The starting design was an antibody Fv set against a largely helical face of gamma-glutamylcyclotransferase from Microbacterium.

Target: MSTTADQLLFSYGALLGDDLRRLTFGRIIATEAAVLTGYTVDYVEVEDTRFGELTGLASHPMLRRTGNSHDKVVGELLLLTEQELDAADQFEMSLFRRGTVTLDSGREAWAYFSSR

Starting design: VH: DVQLQESGPSLVKPSQTLSLTCSVTGDPSLVLALSWIRKFPGNRLEYMGFVHLLGITYYNPSLKSRISITRDTSKNQYYLDLNSVTTEDTATYYCANGTLYYWGQGTLVTVSA VL: DIVLTQSPATLSVTPGNSVSLSCRASQSVYSNLHWYQQKSHESPRLLIKYASTLYSGIPSRFSGSGSGTDFTLSINSVETEDFGMYFCQQSDTLPYTFGGGTKLEIK

Co-folded model of the target and the binder:
């Protein structure tokens, strides 16, 4: 069991707010700003209105690789334990897969992508 | 740590509704979604669906018209209802968390006249 | 649905020898492929998550590799407690799916 917070997650969507982070992780997570080049965000309509009420989002943002150096996504880095990363996976499971990205800083981080 | 435990009848007649309960104790941060999985005779595993803590559900399309997964947040209990069962629904039923890291012990349900 | 095909269906091995089990996906699941062990009358036990990450508490003789469509679970120096069923499971696309399993048995 890893209790070390050594997992980086790039958050650009529903997990941007402290309320959802507390619900998901059980604590407030310190964040730092980050930029991801070569990607854009698409929005998918979420049929369950409870999602919109809890997140403040009318639709769920989904990361898409474009390869275009002018496309940038601004988000936040969360430094998580392995268990906290697993909690994020459960929060995102219905719409996303997890993969890695290289941020503008050169750091590698996890991110969630559309499952299709 | 978290413990998941399935309970419910072991024998159900065809055309009836199979109803199971998953009771969750321990660290709630480890179960943000609750999944149901079944294992048929012959070792085939089938993911049935989940309910998410935000109330979002997913049902395997193979079961969509027959399956319901619900929860009672006050009791830390989750429920599976499978309607109109046939002998082909005989299986061992498991609950697990959303990522399938933590599993209950399983309960065998036989569908027989 | 994404079909996961495991081979061989049965693998007989003498304890102390090493084995490899194959899982092939009908389309890319990237690294969203997980390995489980299931012994008789027990629930599945997670061994490897995300293709190659050893789960907490699992002996280091287990390892995983692969990405995309071809994945391998390796057991270095099989021990008697390792006999049982092994399943792969993908989490790329709902519904999650499982392979048909490989039975590891004593030779």
């Amino acid at each position: 069991m890893s209790t070390t917070a050594d997992q980086l997650l790039f958050s650009y969507g529903a997990l941007l707010g402290d309320d959802l982070r507390r619900l998901t992780f059980g604590r407030i997570i310190a964040t730092e700003a980050a930029v991801l080049t070569g990607y854009t965000v698409d929005y998918v309509e979420v049929e369950d209105t409870r999602f919109g009420e809890l997140t403040g989002l009318a639709s769920h943002p989904m990361l898409r690789r474009t390869g275009n150096s002018h496309d940038k996504v601004v988000g936040e880095l969360l430094l998580l334990t392995e268990q906290e990363l697993d909690a994020a996976d459960q929060f995102e499971m219905s719409l996303f897969r997890r993969g890695t990205v290289t941020l503008d800083s050169g750091r590698e981080a996890w991110a969630y992508f559309s499952s299709r | 740590d978290v413990q998941l435990q399935e309970s419910g009848p072991s024998l159900v007649k065809p055309s009836q509704t199979l109803s199971l309960t998953c009771s969750v104790t321990g660290d709630p941060s480890l179960v943000l979604a609750l999944s149901w999985i079944r294992k048929f005779p012959g070792n085939r595993l089938e993911y049935m669906g989940f309910v998410h803590l935000l109330g979002i559900t997913y049902y395997n399309p193979s079961l969509k018209s027959r399956i319901s997964i619900t929860r009672d947040t006050s009791k830390n209990q989750y429920y599976l209802d499978l309607n109109s069962v046939t002998t082909e629904d005989t299986a061992t039923y498991y609950c697990a968390n959303g990522t399938l890291y933590y599993w209950g012990q399983g309960t065998l349900v036989t569908v027989s006249a | 649905d994404i079909v996961l095909t495991q081979s061989p269906a049965t693998l007989s091995v003498t304890p102390g020898n090493s084995v490899s089990l194959s899982c092939r996906a009908s389309q890319s699941v990237y690294s969203n492929l997980h390995w489980y062990q299931q012994k008789s009358h027990e629930s599945p036990r997670l061994l490897i998550k995300y293709a190659s990450t050893l789960y907490s508490g699992i002996p280091s003789r287990f390892s995983g590799s692969g990405s995309g469509t071809d994945f391998t679970l390796s057991i270095n120096s099989v021990e008697t407690e390792d006999f049982g069923m092994y399943f792969c499971q993908q989490s790329d696309t709902l519904p999650y799916t499982f392979g048909g399993g490989t039975k590891l048995e004593i030779k």

Binder residues carry H: or L: for the heavy or light chain, target residues have no prefix, and numbering is sequential along each chain. All structures and outcomes were computed, with effects judged by comparing predicted interfaces, and nothing was measured.

The heavy chain surrounded Gln90, hydrogen bonding to it through the backbones of H:Leu30, H:Leu32, H:Ala33 and H:Gly98. CDR-H2 covered Leu23, Leu54, Phe91 and Met93 and reached Asp48 and Arg50. The light chain met Arg97, Arg98 and Arg116. This design was the first template, the best design so far on which each variant was built.

## Variant 1

L:Asn32, which grazed Arg97 and Arg98, went to Lys, and L:Thr93, hydrogen bonded to Arg116, to Met. Predicted affinity fell sharply, and no reliable pose emerged. Placing a positive charge beside two arginines or removing a polar partner could each have been responsible.

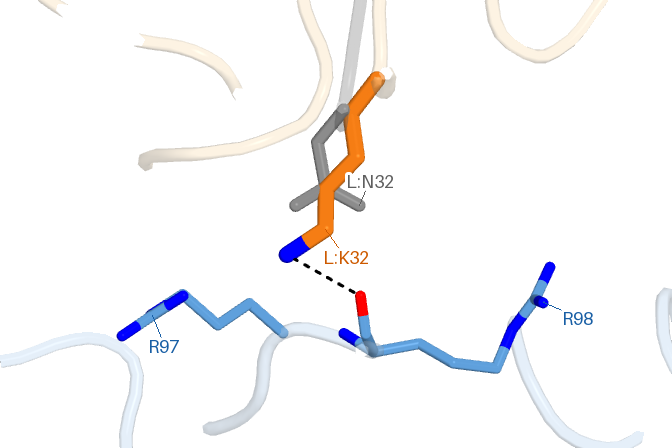
L:Asn32 to Lys beside Arg97 and Arg98, with the old side chain gray, the new one orange and target residues blue. Each close-up shows one of several predicted models, with close polar atoms joined by dashes; some don't hold up in repeat predictions, and the text doesn't count them.

## Variant 2

L:Tyr55, in CDR-L2, had no consistent target contact and was swapped to Arg. The modelled interface improved, making this the template. The arginine only brushed Glu82, but H:Tyr101 gained packing and a hydrogen bond there, while L:Lys49 lost its salt bridge to it. A positive charge probably suited this acidic neighbourhood, though the benefit may have been indirect.

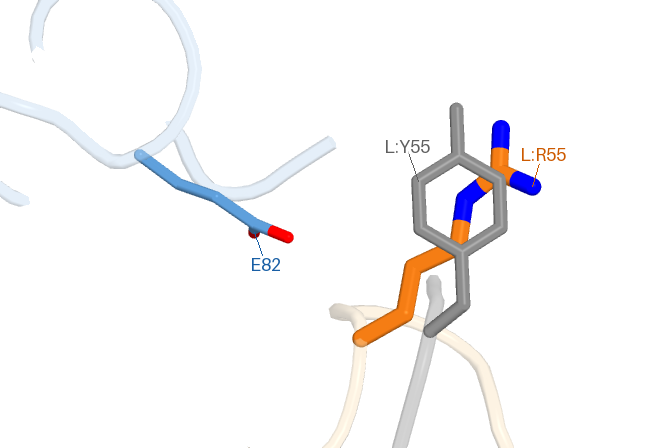
L:Tyr55 to Arg, shown with Glu82.

## Variant 3

The swaps were H:Ala33 to Val and H:Ile56 to Asp. The alanine's backbone bonded to Gln90, and the isoleucine lightly touched Asp48, Arg50 and Ser94. Predicted affinity held level, and neither swap was kept. Valine retained the bond and packed against Gln90 and Met93, but the aspartate sat near the like-charged Asp48, and H:Gly55 lost its bond to Arg50. Gains and losses may have cancelled.

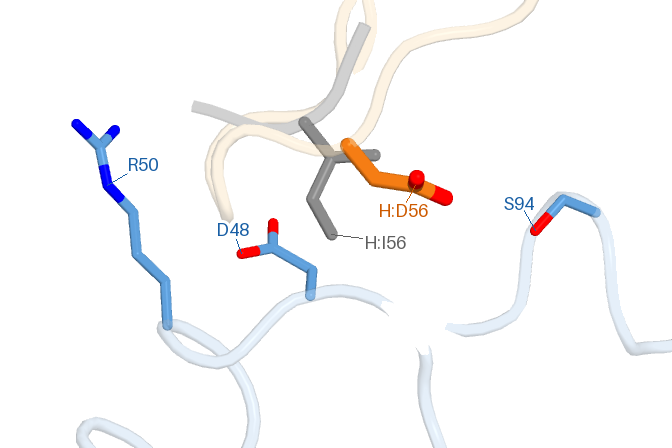
H:Ile56 to Asp, with Asp48, Arg50 and Ser94.

## Variant 4

H:Leu30, resting on Gln83 and backbone bonded to Gln90, became Phe, while L:Tyr30, lying against Arg97, became Arg. Predicted affinity rose, and both entered the template. Phenylalanine kept the leucine's contacts. The arginine bonded to the Ser114 backbone and packed against Arg116 despite their shared charge, and L:Asn32 and L:Ser91 engaged Arg97. The added contacts may explain the gain, but neither swap was isolated.

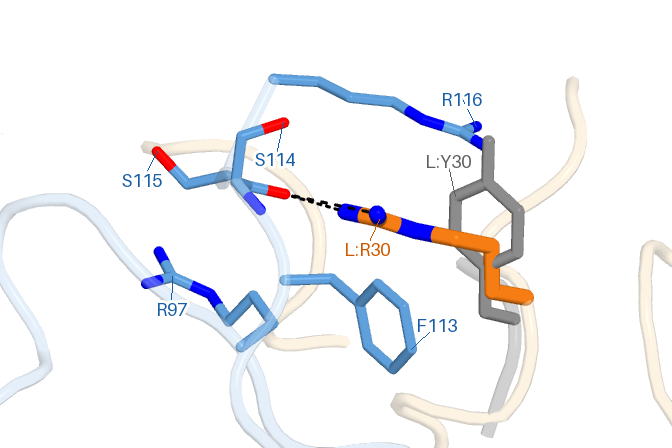
L:Tyr30 to Arg, with Arg97 and the stretch from Phe113 to Arg116.

## Variant 5

H:Ile56 to Leu was paired with H:Thr99 to Ala. The isoleucine packed against Asp48; the threonine hydrogen bonded to Asp86 and fitted against Asp86, Asp89 and Gln90. The modelled interface deteriorated severely, leaving no dependable pose. Loss of the threonine's hydroxyl and packing was a plausible cause, although the leucine could have contributed.

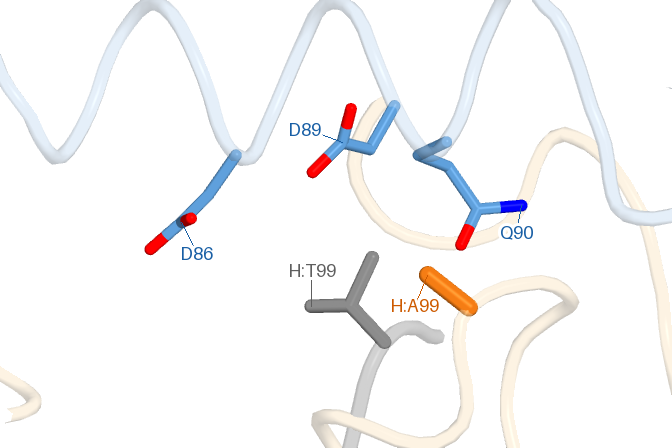
H:Thr99 to Ala, with Asp86, Asp89 and Gln90.

## Variant 6

H:Gly55, in faint contact with Arg50, was changed to Ser. Predicted affinity was essentially unchanged, so the template stayed. The serine's backbone bonded to Arg50, and H:Leu53 and H:Ile56 gained hydrophobic contacts. The loop apparently had room for a side chain, but the extra contacts brought no clear benefit.

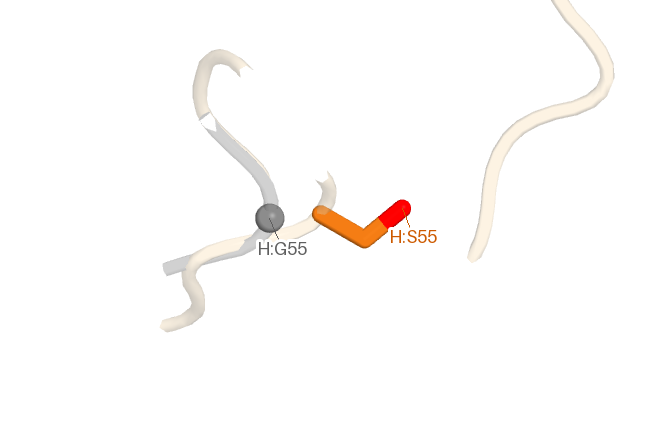
H:Gly55 to Ser, with no target residue near enough to be drawn.

## Variant 7

H:Gly55 to Ser was combined with H:Ile56 to Asp, replacing the residues that skimmed Arg50 and packed against Asp48, respectively. The modelled interface improved, and the pair joined the template.

The serine made only glancing contacts. The aspartate, though still near a like charge, bonded to Asp48 through its backbone and to the backbones of Thr49 and Arg50. H:His52 and H:Leu53 gained backbone bonds to Arg50, while H:His52 lost its bond to Phe91. Since serine alone had been neutral, as had aspartate alongside H:Val33 on an earlier template, the two may have cooperated to reseat the loop.

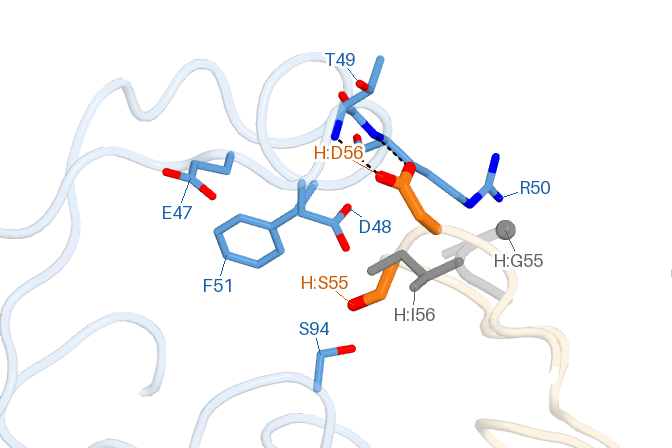
H:Gly55 to Ser and H:Ile56 to Asp, with Glu47 through Phe51 and Ser94.

## Variant 8

H:Leu53, which touched Leu23 and backbone bonded to Arg50, went to Ile. L:Tyr50, lying against Asp89, Arg98 and Trp110, went to Phe. Predicted affinity fell, and both were dropped. Isoleucine made no stable contact, neighbouring CDR-H2 backbone bonds disappeared, and phenylalanine no longer reached Asp89. Branching close to the backbone may have unsettled CDR-H2, but the missing tyrosine hydroxyl could also have mattered.

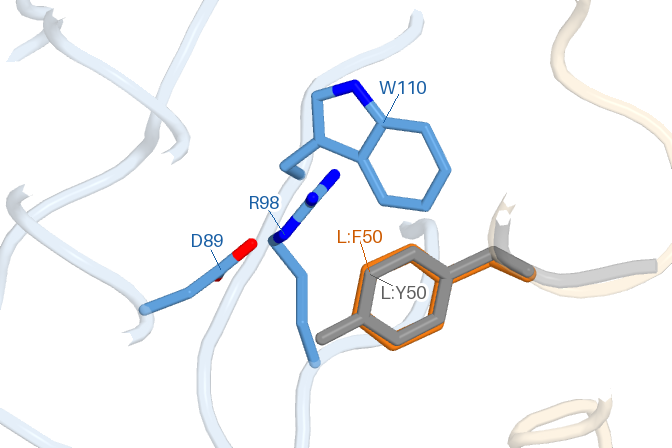
L:Tyr50 to Phe, with Asp89, Arg98 and Trp110.

## Variant 9

H:Thr99 to Asn was tested alone, altering the residue that bonded to Asp86 and nestled against Asp89 and Gln90. The result was a large fall in predicted affinity. Asparagine bonded to the Asp86 backbone instead and kept only the Gln90 packing, while H:Asn97 lost its own bond to Asp86. Polarity alone seemed insufficient: this site probably needed threonine's compact shape and hydroxyl.

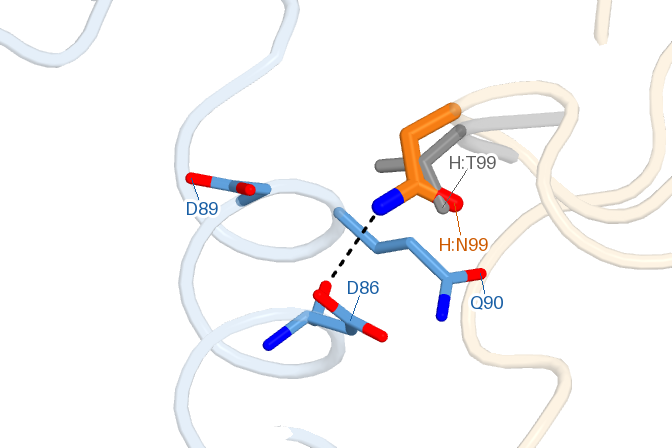
H:Thr99 to Asn, with Asp86, Asp89 and Gln90.

## Variant 10

H:Ser29, marginally touching Thr24 and Gln83, became Asn, and H:Ser55, loosely beside Asp48, Arg50, Phe51 and Ser94, became His. The modelled interface was no better or worse, and the template stood. Asparagine reached Gly26, and histidine bonded to Asp48 and the Phe91 backbone. Packing lost by H:His52, H:Leu54 and H:Tyr101 may have offset these additions.

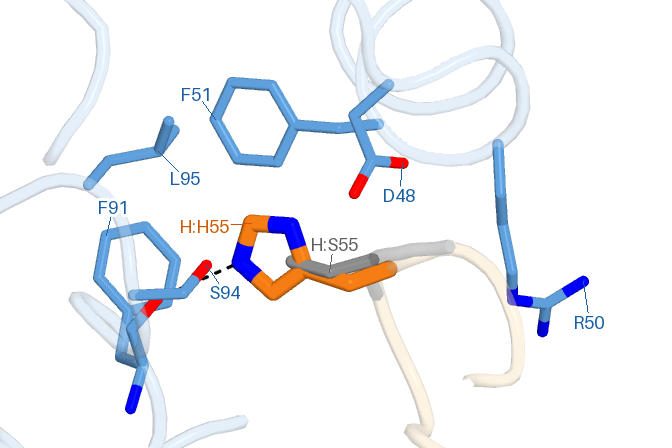
H:Ser55 to His, with Asp48, Arg50, Phe51, Phe91, Ser94 and Leu95.

## Variant 11

This variant carried L:Arg30 to Trp and L:Asn32 to Gln. The arginine bonded to the Ser114 backbone near Arg116, and the asparagine rested on Arg97. Predicted affinity stayed about the same, and neither was adopted. Both new side chains lay against Arg97, which lost its backbone bonds from L:Ser91 and L:Asp92. The Ser114 bond appeared dispensable, at least with other packing in its place.

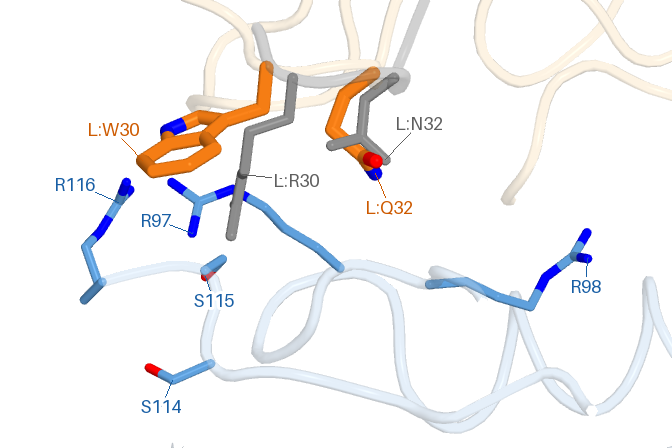
L:Arg30 to Trp and L:Asn32 to Gln, with Arg97, Arg98 and Ser114 through Arg116.

## Variant 12

L:Arg30, the partner of the Ser114 backbone, went to Lys, and L:Leu94, which just reached Arg97, to Gln. The modelled interface was comparable, so the template remained. Lysine bonded to the Ser115 backbone, and glutamine found no lasting partner. This edge of the site seemed to accept varied side chains.

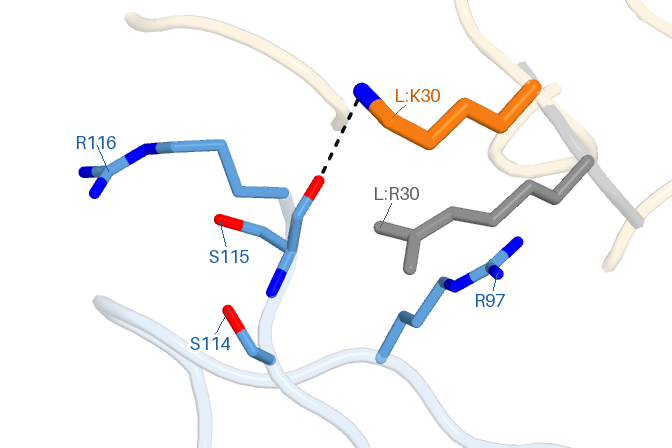
L:Arg30 to Lys, with Arg97, Ser114, Ser115 and Arg116.

## Variant 13

H:Asp56, with its hydrogen bonds to Asp48, Thr49 and Arg50, was swapped to Phe. The modelled interface deteriorated. The ring merely packed against Asp48, and H:His52 traded its Arg50 bond for one to Phe91. This suggested that the aspartate's bonds to the target backbone outweighed any repulsion from Asp48.

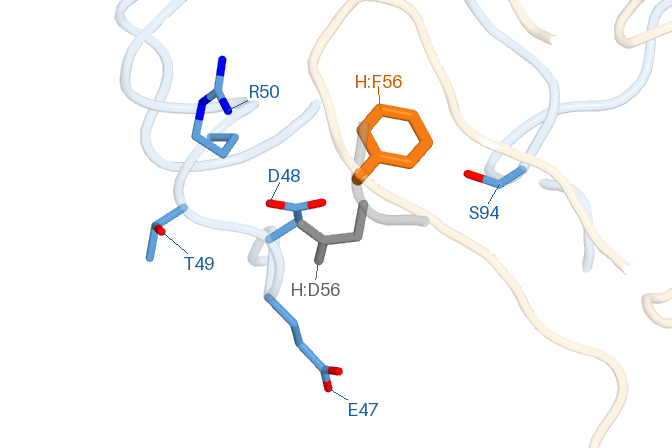
H:Asp56 to Phe, with Glu47 through Arg50 and Ser94.

## Variant 14

L:Asn32, which leaned on Arg97, went to Gln by itself. Predicted affinity showed no clear change, and the swap was set aside. Glutamine preserved the packing, although L:Ser91 lost its bond to Arg97. A longer neutral amide was apparently tolerated here.

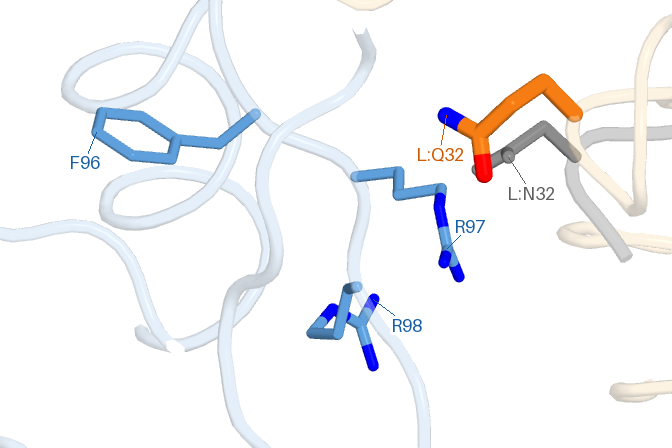
L:Asn32 to Gln, with Phe96, Arg97 and Arg98.

## Variant 15

H:Leu53 to Phe accompanied L:Asn32 to His. The leucine contacted Leu23 and Arg50, and the asparagine Arg97. Predicted affinity fell steeply. Histidine still packed against Arg97, but phenylalanine left both of the leucine's partners for Phe91, and H:His52 lost its Arg50 bond. The disturbance pointed to excess bulk in CDR-H2, without excluding a cost from the histidine.

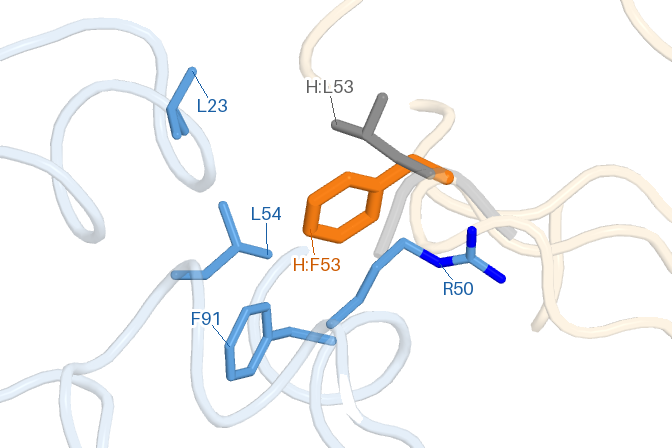
H:Leu53 to Phe, with target residues Leu23, Arg50, Leu54 and Phe91.

## Variant 16

H:Ser29, on the fringe of Thr24 and Gln83, was replaced by Leu. The modelled interface held steady, as did the template. Leucine reached Gly26, as asparagine had, while H:Leu32 lost contact with Phe91. This position was probably too peripheral to add much.

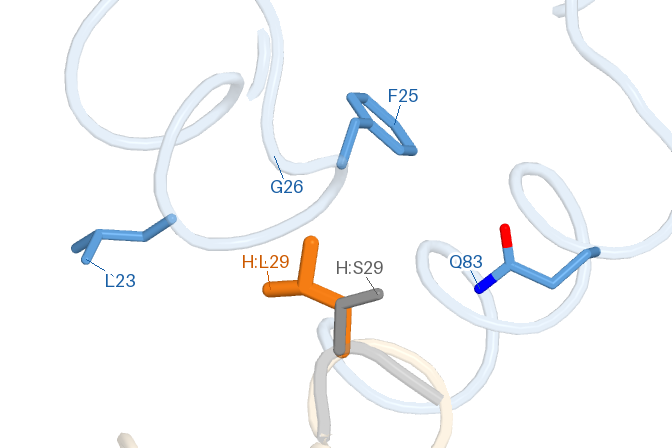
H:Ser29 to Leu, with Leu23, Phe25, Gly26 and Gln83.

## Variant 17

H:Leu32 went to Pro and L:Asp92 to Ser. The leucine packed against Thr24, Gln90 and Phe91 and backbone bonded to Gln90; the aspartate formed a salt bridge with Arg116 and a backbone bond to Arg97. The modelled interface deteriorated drastically, with no trustworthy pose. Proline restricts the backbone and lacks an amide hydrogen, and serine cannot form a salt bridge, so either could have been responsible.

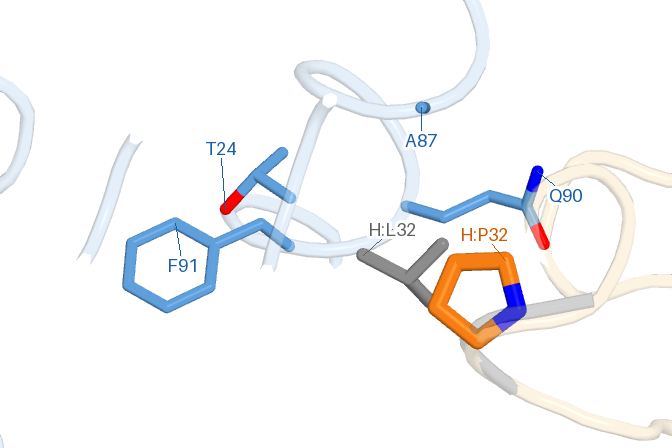
H:Leu32 to Pro, with Thr24, Ala87, Gln90 and Phe91.

## Variant 18

H:Leu53, set against Leu23 and Arg50, became Tyr, and H:Asn97, which bonded to Asp86 and touched Gln90, became Met. Predicted affinity fell a long way, and the complex could not be placed with confidence. The ring may have crowded CDR-H2, and methionine could not supply the amide's hydrogen bond.

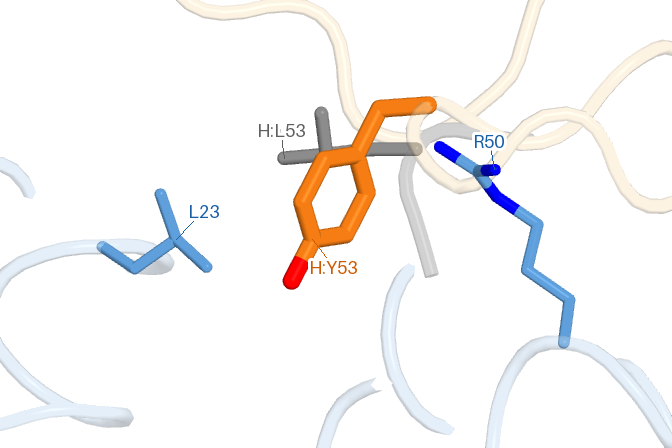
H:Leu53 to Tyr, laid onto the earlier design's pose, with Leu23 and Arg50.

## The resulting design

Variant 7 was the best overall, carrying H:Leu30 to Phe, H:Gly55 to Ser, H:Ile56 to Asp, L:Tyr30 to Arg and L:Tyr55 to Arg. Its modelled interface was greatly improved over the start, though predicted with only moderate confidence.

Final design: VH: DVQLQESGPSLVKPSQTLSLTCSVTGDPSFVLALSWIRKFPGNRLEYMGFVHLLSDTYYNPSLKSRISITRDTSKNQYYLDLNSVTTEDTATYYCANGTLYYWGQGTLVTVSA VL: DIVLTQSPATLSVTPGNSVSLSCRASQSVRSNLHWYQQKSHESPRLLIKYASTLRSGIPSRFSGSGSGTDFTLSINSVETEDFGMYFCQQSDTLPYTFGGGTKLEIK

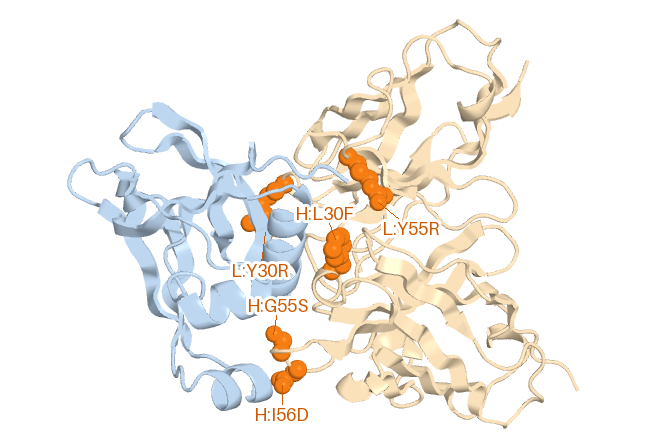
The whole final complex, with the target pale blue, the binder pale orange and side chains that differ from the start as orange spheres.

## What the target wants

The predictions favored a heavy chain gripping the Asp86 to Gln90 helix through backbone bonds and compact polar side chains. H:Thr99 had the clearest support, with H:Asn97 sharing its hold on Asp86. Leucines at H:32, H:53 and H:54 covered the patch around Leu23 and Phe91. Every variant replacing H:Leu53 fared worse, though each carried a second swap. Beside Asp48 to Arg50, the preference was for H:Asp56 bonding to the target backbone, with serine or histidine at H:55.

On the light chain, the predictions favored L:Arg55 near Glu82, and the best design retained L:Tyr50 against Arg98, a neutral amide at L:32 and L:Asp92 opposite Arg116. H:29 and L:30 tolerated varied side chains.

The clearest swaps to avoid were asparagine at H:99 and phenylalanine at H:56. Paired swaps also cast doubt on aromatic rings at H:53, proline at H:32, lysine at L:32 and the removal of polar partners for Asp86 or Arg116.